The target is a glutathione S-transferase from Gammaproteobacteria: MSLNPNGKIPVLVLEDGRVLSESNAILGYLAEGTKFIPTDTFIKAKMYQWMFFEQYSHEPFIAVARFINKYLGLPPERIEEYHNLQPKGHKALSIMDNALVEHDYLVGNELTIADIALYAYTHVAEEGGFNLKLYPNIQVWCQRIREYLGYVDMI

The starting binder is a nanobody: QVQLVESGGGSVQAGGSLRLSCAASGSIENFALMAWFRQAPGKGREGVAVIGAGKVLYDAVKGRFTISQDNAKNTLYLQMNSLKPEDTAMYYCAAITLLNLALILSGLGGYYYWGQGTQVTVSS

The predicted pose of the binder on its target:
Amino acid sequence: MSLNPNGKIPVLVLEDGRVLSESNAILGYLAEGTKFIPTDTFIKAKMYQWMFFEQYSHEPFIAVARFINKYLGLPPERIEEYHNLQPKGHKALSIMDNALVEHDYLVGNELTIADIALYAYTHVAEEGGFNLKLYPNIQVWCQRIREYLGYVDMI
Amino acid sequence: QVQLVESGGGSVQAGGSLRLSCAASGSIENFALMAWFRQAPGKGREGVAVIGAGKVLYDAVKGRFTISQDNAKNTLYLQMNSLKPEDTAMYYCAAITLLNLALILSGLGGYYYWGQGTQVTVSS
Repeated sequence: MSLNPNGKIPVLVLEDGRVLSESNAILGYLAEGTKFIPTDTFIKAKMYQWMFFEQYSHEPFIAVARFINKYLGLPPERIEEYHNLQPKGHKALSIMDNALVEHDYLVGNELTIADIALYAYTHVAEEGGFNLKLYPNIQVWCQRIREYLGYVDMI
Repeated sequence: QVQLVESGGGSVQAGGSLRLSCAASGSIENFALMAWFRQAPGKGREGVAVIGAGKVLYDAVKGRFTISQDNAKNTLYLQMNSLKPEDTAMYYCAAITLLNLALILSGLGGYYYWGQGTQVTVSS
């Protein structure tokens, strides 16, 4: 149950009219055959495990806390919800930070679409009240992703 | 910063051909999508062709233009055949990384990279 601040679920519409929804499915479709999707069957399964973690265990808490805090201004009627999200968001970030102790990226030492998917709300998690100084491996990981992929801020 | 630089524009008679190139300063393997757009004088910018994951995903000028890429050379191409005066426009290369795509898909906003454009003029 996600509160999308833009009000629409993203879709990819192909020229032949076929439609693909879900951001993680769209990422997988557009990255198929690239270096960002592992070829080893077990490593690819670990990649998908992190993609599902993003959808189920990360985004519903971190993105929603950010929406309540940044866009709604933490209104009184949402304060209890916001506080209930904090332990769950910190749990997700702790799981990620622990996975990054021994690897440069979430699946291993190669960047995959799992890292790309989780980067989106992780790099702005402080806007939802999550102090990233608690997660030093995440901070290094965010910088590593920006340098590898050439992240560009708004001009 | 990734930079995209177009080349290959120029003037040509109707029925002629041109091949546009877009050189990228970084690896084009990091782009989820690359595209050609064009803008005729007094008109809005419109999409011409889009390529992603090695597949042509959109082609507004079917049968006359062909989008392709060469990953080893970090270059996107637009082969333009059977040119008509209405094809006269500034042609722009555009790209989006997988990272910026993920930001857009998450509702966080993201960036397309744009080249400075190359002029194509087709005379009757």

Residues are numbered sequentially along each chain, without an antibody numbering scheme. The site on the target is a largely hydrophobic helical surface that includes L27, L30, I116, A120 and Y121. Acidic E15, E54 and E59 lie nearby, as does a tail running through V152 and M154. The nanobody covers the site mostly with its leucine-rich CDR3 loop.

All structures and outcomes here are computed, and none has been tested experimentally. Every edit is to the binder, and each design is compared with the best so far, called the reference.

Consider L33M + L57S + G107S + Y113R. Does it raise, lower or preserve predicted binding?

Result: It lowers it. In CDR3, Y113 rests against target V152, while arginine only grazes it. Binder Y111 also loses target D153. M33 keeps leucine's contact with target L30, S57 stays peripheral, and S107 adds a hydrogen bond to target N6. Looser packing on the tail may contribute, but no edit is isolated.

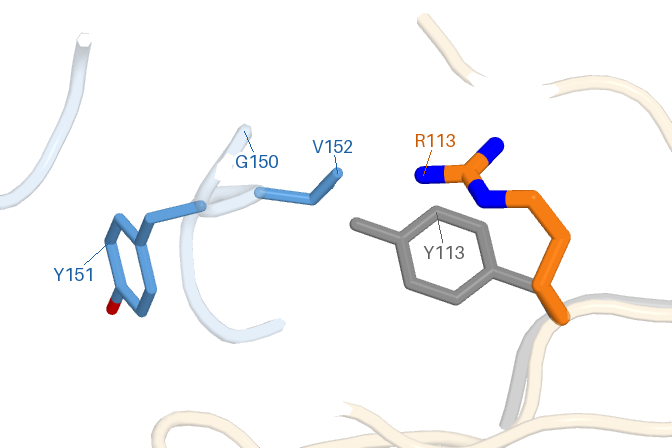
Y113R beside target G150, Y151 and V152, with the old side chain gray, the new one orange and target residues blue. Dashes in these pictures mark polar contacts in a single prediction; only those that persist from model to model count as bonds in the text.

Is L57I + Y58K + L99E + L101V predicted to improve on the reference?

Result: No, it is a step backward. In CDR3, L99 nestles among target Y119, I145, L149 and Y151, and glutamate keeps only Y119 and L149. Putting a charge in this greasy pocket is a likely cost. V101 trades target L27 for L3 and L30, while I57 and K58 in CDR2 pick up target M1 and E15.

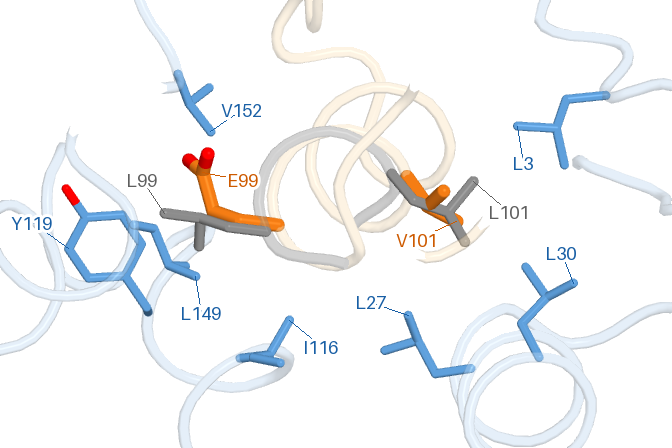
L99E and L101V near target L3, L27, L30, Y119 and L149.

Does A53N + L103R + S106R + Y113I improve predicted recognition of the target?

Result: Yes, recognition improves, and this becomes the reference. In CDR3, R106 keeps serine's contacts with target Y121 and adds salt bridges to E54 and E59, a hydrogen bond to N24 and packing on A117. A long, positive side chain seems well suited to this acidic spot. R103 leaves target A120 and Y151 to hydrogen-bond with H123. In CDR2, N53 packs against target L30 and bonds to the E32 backbone. I113 lets go of target V152, so that contact appears dispensable.

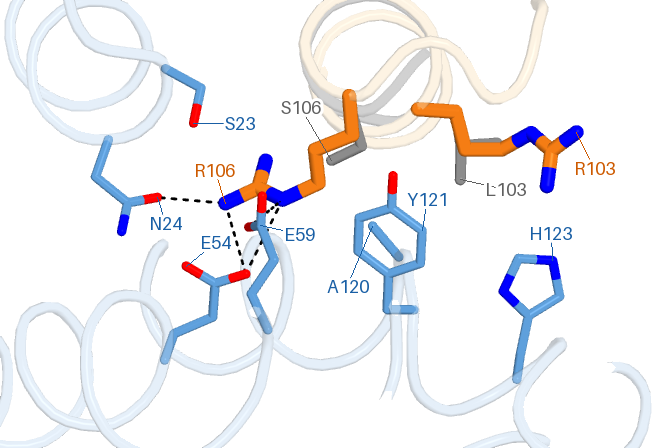
S106R and L103R with target N24, E54, E59, Y121 and H123.

With Y58M + L98R + L99V + L108S, is the binder predicted to become less sticky?

Result: Yes, far less sticky. The model no longer places the binder reliably, so there are no new contacts to read. Position 58 is marginal in the reference, but the three CDR3 leucines cover much of the hydrophobic surface, including target F36, I116, I145 and Y121. Making one charged, one shorter and one polar plausibly undermines the core.

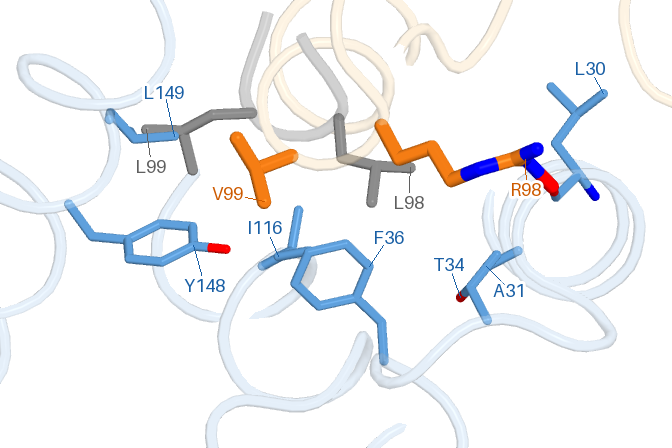
L99V and L98R with target F36, I116, Y148 and L149.

Consider N30G + R103L + L108I + I113V. What happens to predicted binding?

Result: It is roughly preserved, and the reference stays. L103 gives up the hydrogen bond to target H123 and returns to A120. I108 keeps target A120 and Y121 and adds V124. Binder positions 30 and 113 contribute little before or after. This suggests that arginine at 103 is optional, though other edits could mask its loss.

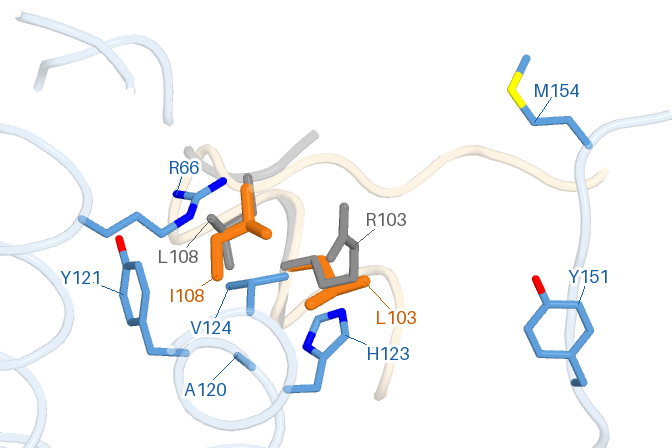
L108I and R103L near target A120, Y121, H123 and V124.

Is N53S + L101F + L105F + R106K a predicted improvement on the reference?

Result: No, it is a step backward. K106 retains both salt bridges, and F101 touches more of the target helix, at I26, L27 and L30. However, F105 loses target L27 while gaining V11, and S53 swaps the E32 backbone bond for one to L30. Two bulky rings may fit poorly here, but the contacts reveal no clear cause.

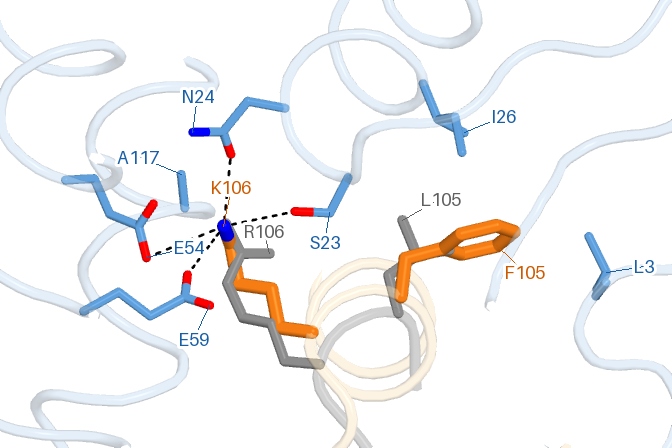
R106K and L105F with target S23, N24, I26, E54 and E59.

Does L98F improve predicted recognition?

Result: Yes, recognition improves, and F98 joins the reference. Leucine at this CDR3 position touches target F36 and I116. Phenylalanine keeps both and reaches L30 and A31 too. With only one edit, the credit is clear, and the likely reason is that the larger ring fills this hydrophobic hollow more completely.

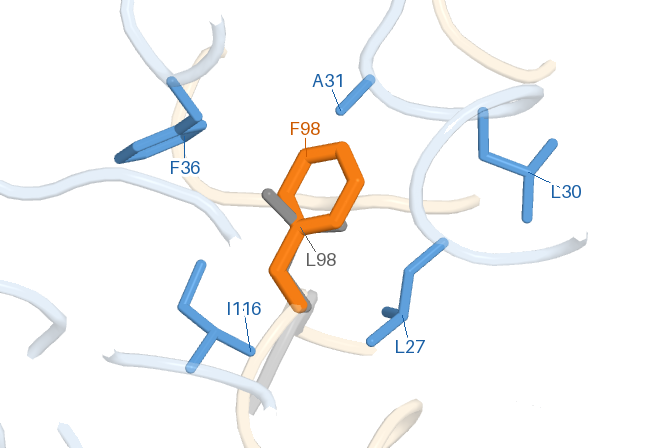
L98F among target L30, A31, F36 and I116.

With E29D + F31I + D59K + T97N, is the binder predicted to become less sticky?

Result: No, it becomes stickier, and all four edits carry forward. In CDR2, D59 places a negative charge near target E15, with only a backbone hydrogen bond to show for it. Lysine forms a salt bridge there. In CDR3, T97 merely brushes target L149, while asparagine hydrogen-bonds to the backbone of L149 and G150. The two CDR1 edits make little contact. The polar gains plausibly outweigh some lost CDR3 packing on target L27 and I116.

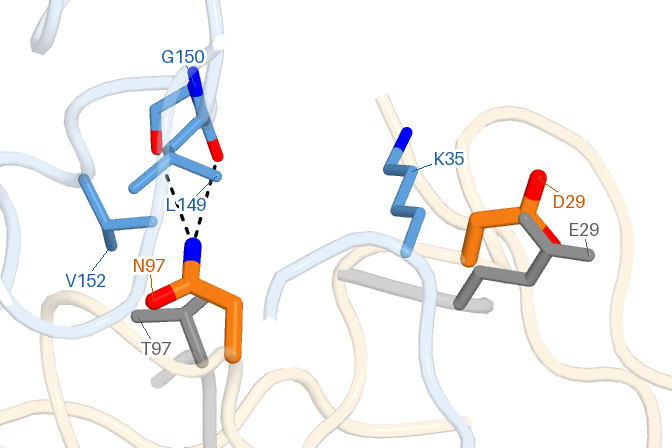
T97N and E29D near target K35, L149, G150 and V152.

Consider R103T + R106H + G107M + L108W. Does predicted binding rise, fall or hold?

Result: It falls. H106 still hydrogen-bonds to target E54 and E59, but histidine is mostly neutral and the salt bridges disappear. W108 moves to the target loop around P5 and K8, leaving M107 to cover A120 and Y121. T103 loses target H123. The extra packing apparently cannot make up for the lost charge and rearranged contacts.

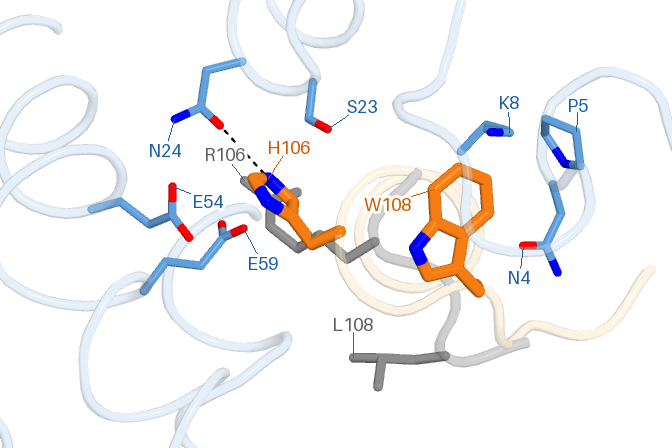
R106H and L108W with target P5, K8, N24, E54 and E59.

Is N53H + K55R + L101F + Y111T predicted to beat the reference?

Result: No, it is a step backward. N53 hydrogen-bonds to the backbone of target Y29, L30 and E32, a job that suits a compact amide. Histidine loses all three and rests on T34, although R55 takes over the bonds to Y29 and E32. F101 adds target I26, and T111 loosens its hold on the tail. Losing N53 is one plausible cause among several.

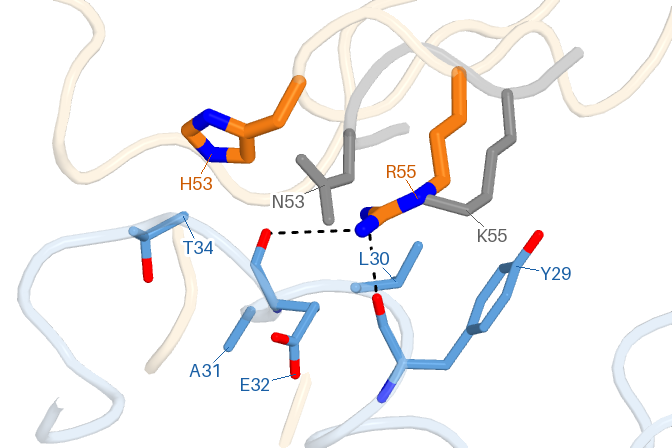
N53H and K55R beside target Y29, L30, E32 and T34.

Does K55V + V56L + L105N + G110N improve predicted recognition?

Result: No, recognition worsens. L105 spans target P10, S23, I26 and L27. Polar asparagine gains a backbone bond to S23 but loses hydrophobic I26 and L27, probably a poor trade. V55 slips off target Y29, and binder K59 loses its salt bridge. L56 adds a backbone bond to target E15, while N110 scarcely reaches M154.

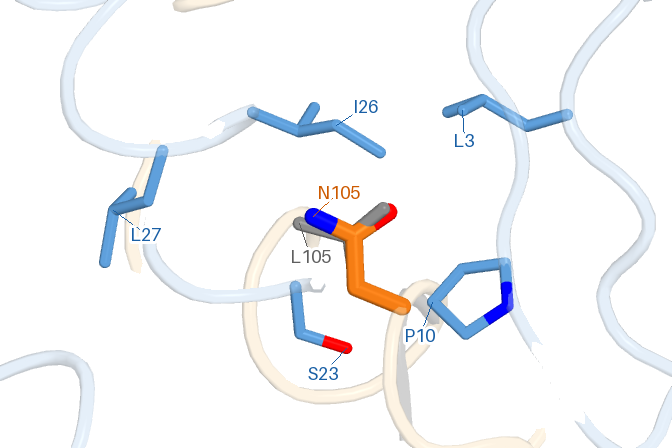
L105N with target P10, S23, I26 and L27.

With Y111S, is the binder predicted to become less sticky?

Result: No, it is about equally sticky, and the reference keeps Y111. Tyrosine at this CDR3 position packs against target V152 and M154. Serine keeps V152 and hydrogen-bonds to the D153 backbone, so a large ring appears unnecessary here.

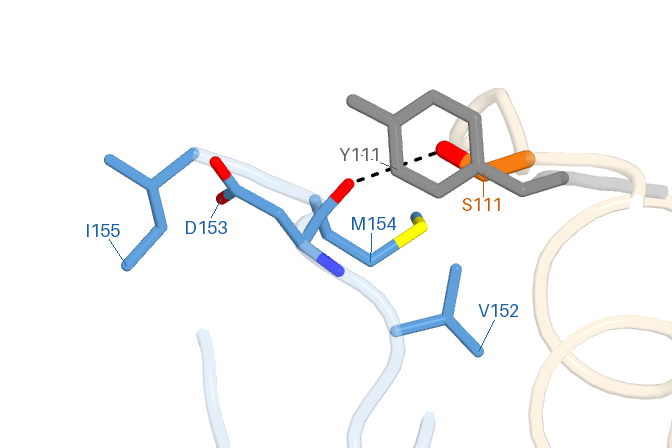
Y111S beside target V152, D153 and M154.

Consider N53R + L101F + R106T + L108I. Which way does predicted binding move?

Result: It drops. T106 stays against target Y121, but it is short and uncharged, and loses N24, E54 and E59. R53 keeps its packing on target L30 without asparagine's backbone bonds. F101 and I108 add target I26 and V124, which seems too little to replace two polar networks.

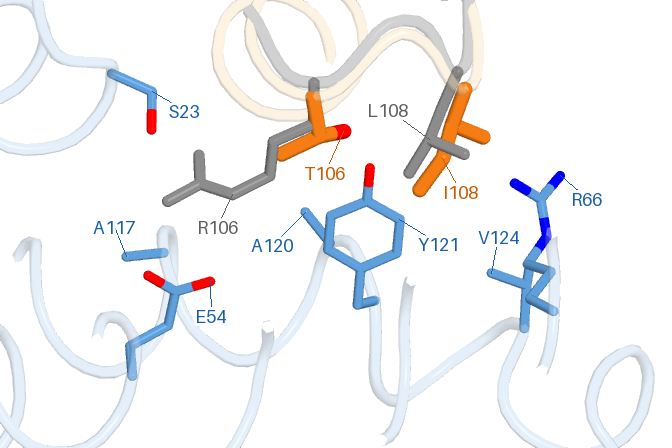
R106T and L108I with target E54, A120, Y121 and V124.

Is Y58I + F98Y + I104E + Y111L a predicted improvement on the reference?

Result: No, it is roughly equal, so the reference stands. Y98 keeps phenylalanine's contacts, reaches target I116 and hydrogen-bonds to the L30 backbone. The hollow seems to accept either ring. E104 touches target L3 as isoleucine does, I58 settles on target M1, and L111 trades target M154 for D153.

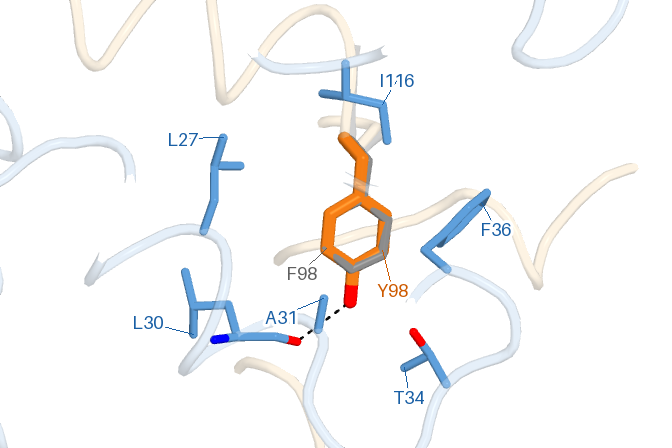
F98Y among target L30, A31, F36 and I116.

Does L57I improve predicted recognition?

Result: No, recognition is essentially unaffected, and L57 stays. Both side chains pack against target L12 from CDR2. They match in size and greasiness, and the different branching appears not to matter.

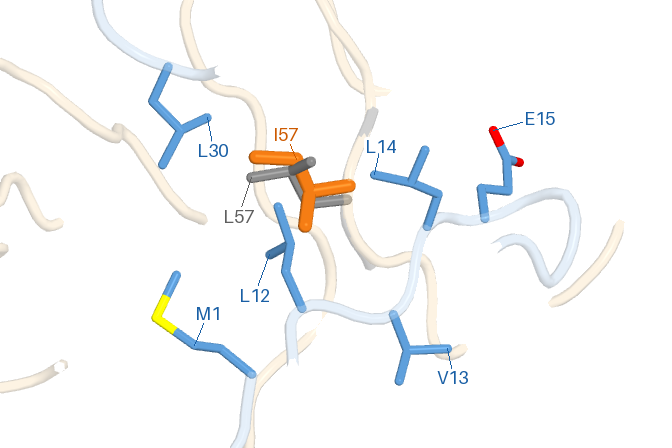
L57I near target L12, V13, L14 and E15.

With G52D + F98L + L101Y + G107N, is the binder predicted to become less sticky?

Result: Yes, far less sticky. L98 touches target F36 and I116 but gives up L30 and A31, reversing an edit that helps on its own. D52 brings a charge against hydrophobic target L30, and Y101 puts a bulky ring on the same residue. Binder L33 and N53 both lose their packing there. N107 only skims the target loop around P5. Disruption around target L30 is a reasonable explanation, though the blame cannot be divided.

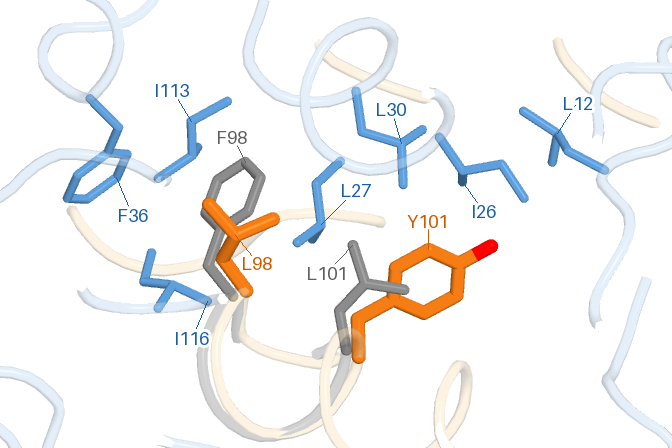
F98L and L101Y near target L27, L30, F36 and I116.

The best design overall carries E29D + F31I + A53N + D59K + T97N + L98F + L103R + S106R + Y113I. It has a confidently modelled interface and is predicted to bind far better than the starting nanobody.

Its sequence is: QVQLVESGGGSVQAGGSLRLSCAASGSIDNIALMAWFRQAPGKGREGVAVIGNGKVLYKAVKGRFTISQDNAKNTLYLQMNSLKPEDTAMYYCAAINFLNLARILRGLGGYYIWGQGTQVTVSS

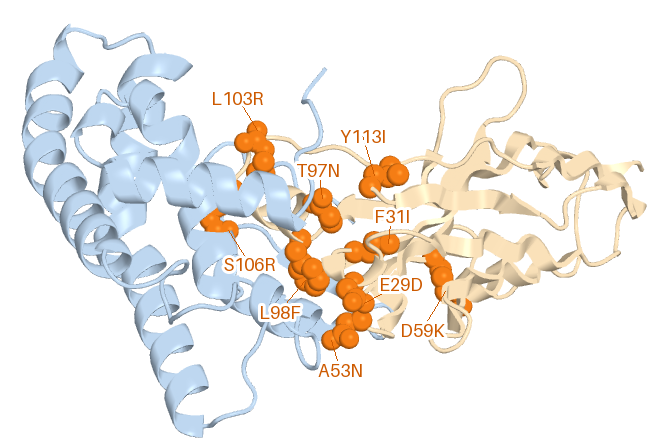
The final complex, with the target pale blue, the binder pale orange and side chains that differ from the start as orange spheres.

For this target, the predictions favor a hydrophobic CDR3 core ringed by well-matched polar contacts. The clearest preference is an aromatic ring at binder position 98, against target L30, A31 and F36. The best design also keeps leucine at 99, 101, 105 and 108, and isoleucine seems acceptable at 108.

Around that core, the predictions favor a long, positive side chain at 106 for target E54 and E59, lysine at 59 for target E15, and asparagines at 53 and 97 to bond with the target backbone. These preferences come from grouped edits and are less certain. Binder positions 103, 111 and 113 look flexible, and 57 accepts leucine or isoleucine.

The predictions argue against charged or small polar residues in the hydrophobic core, a charge at 52, and giving up N53 or the positive charge at 106. Extra bulk also calls for caution, since every design with an aromatic ring at 101 fares worse, although always in company with other edits.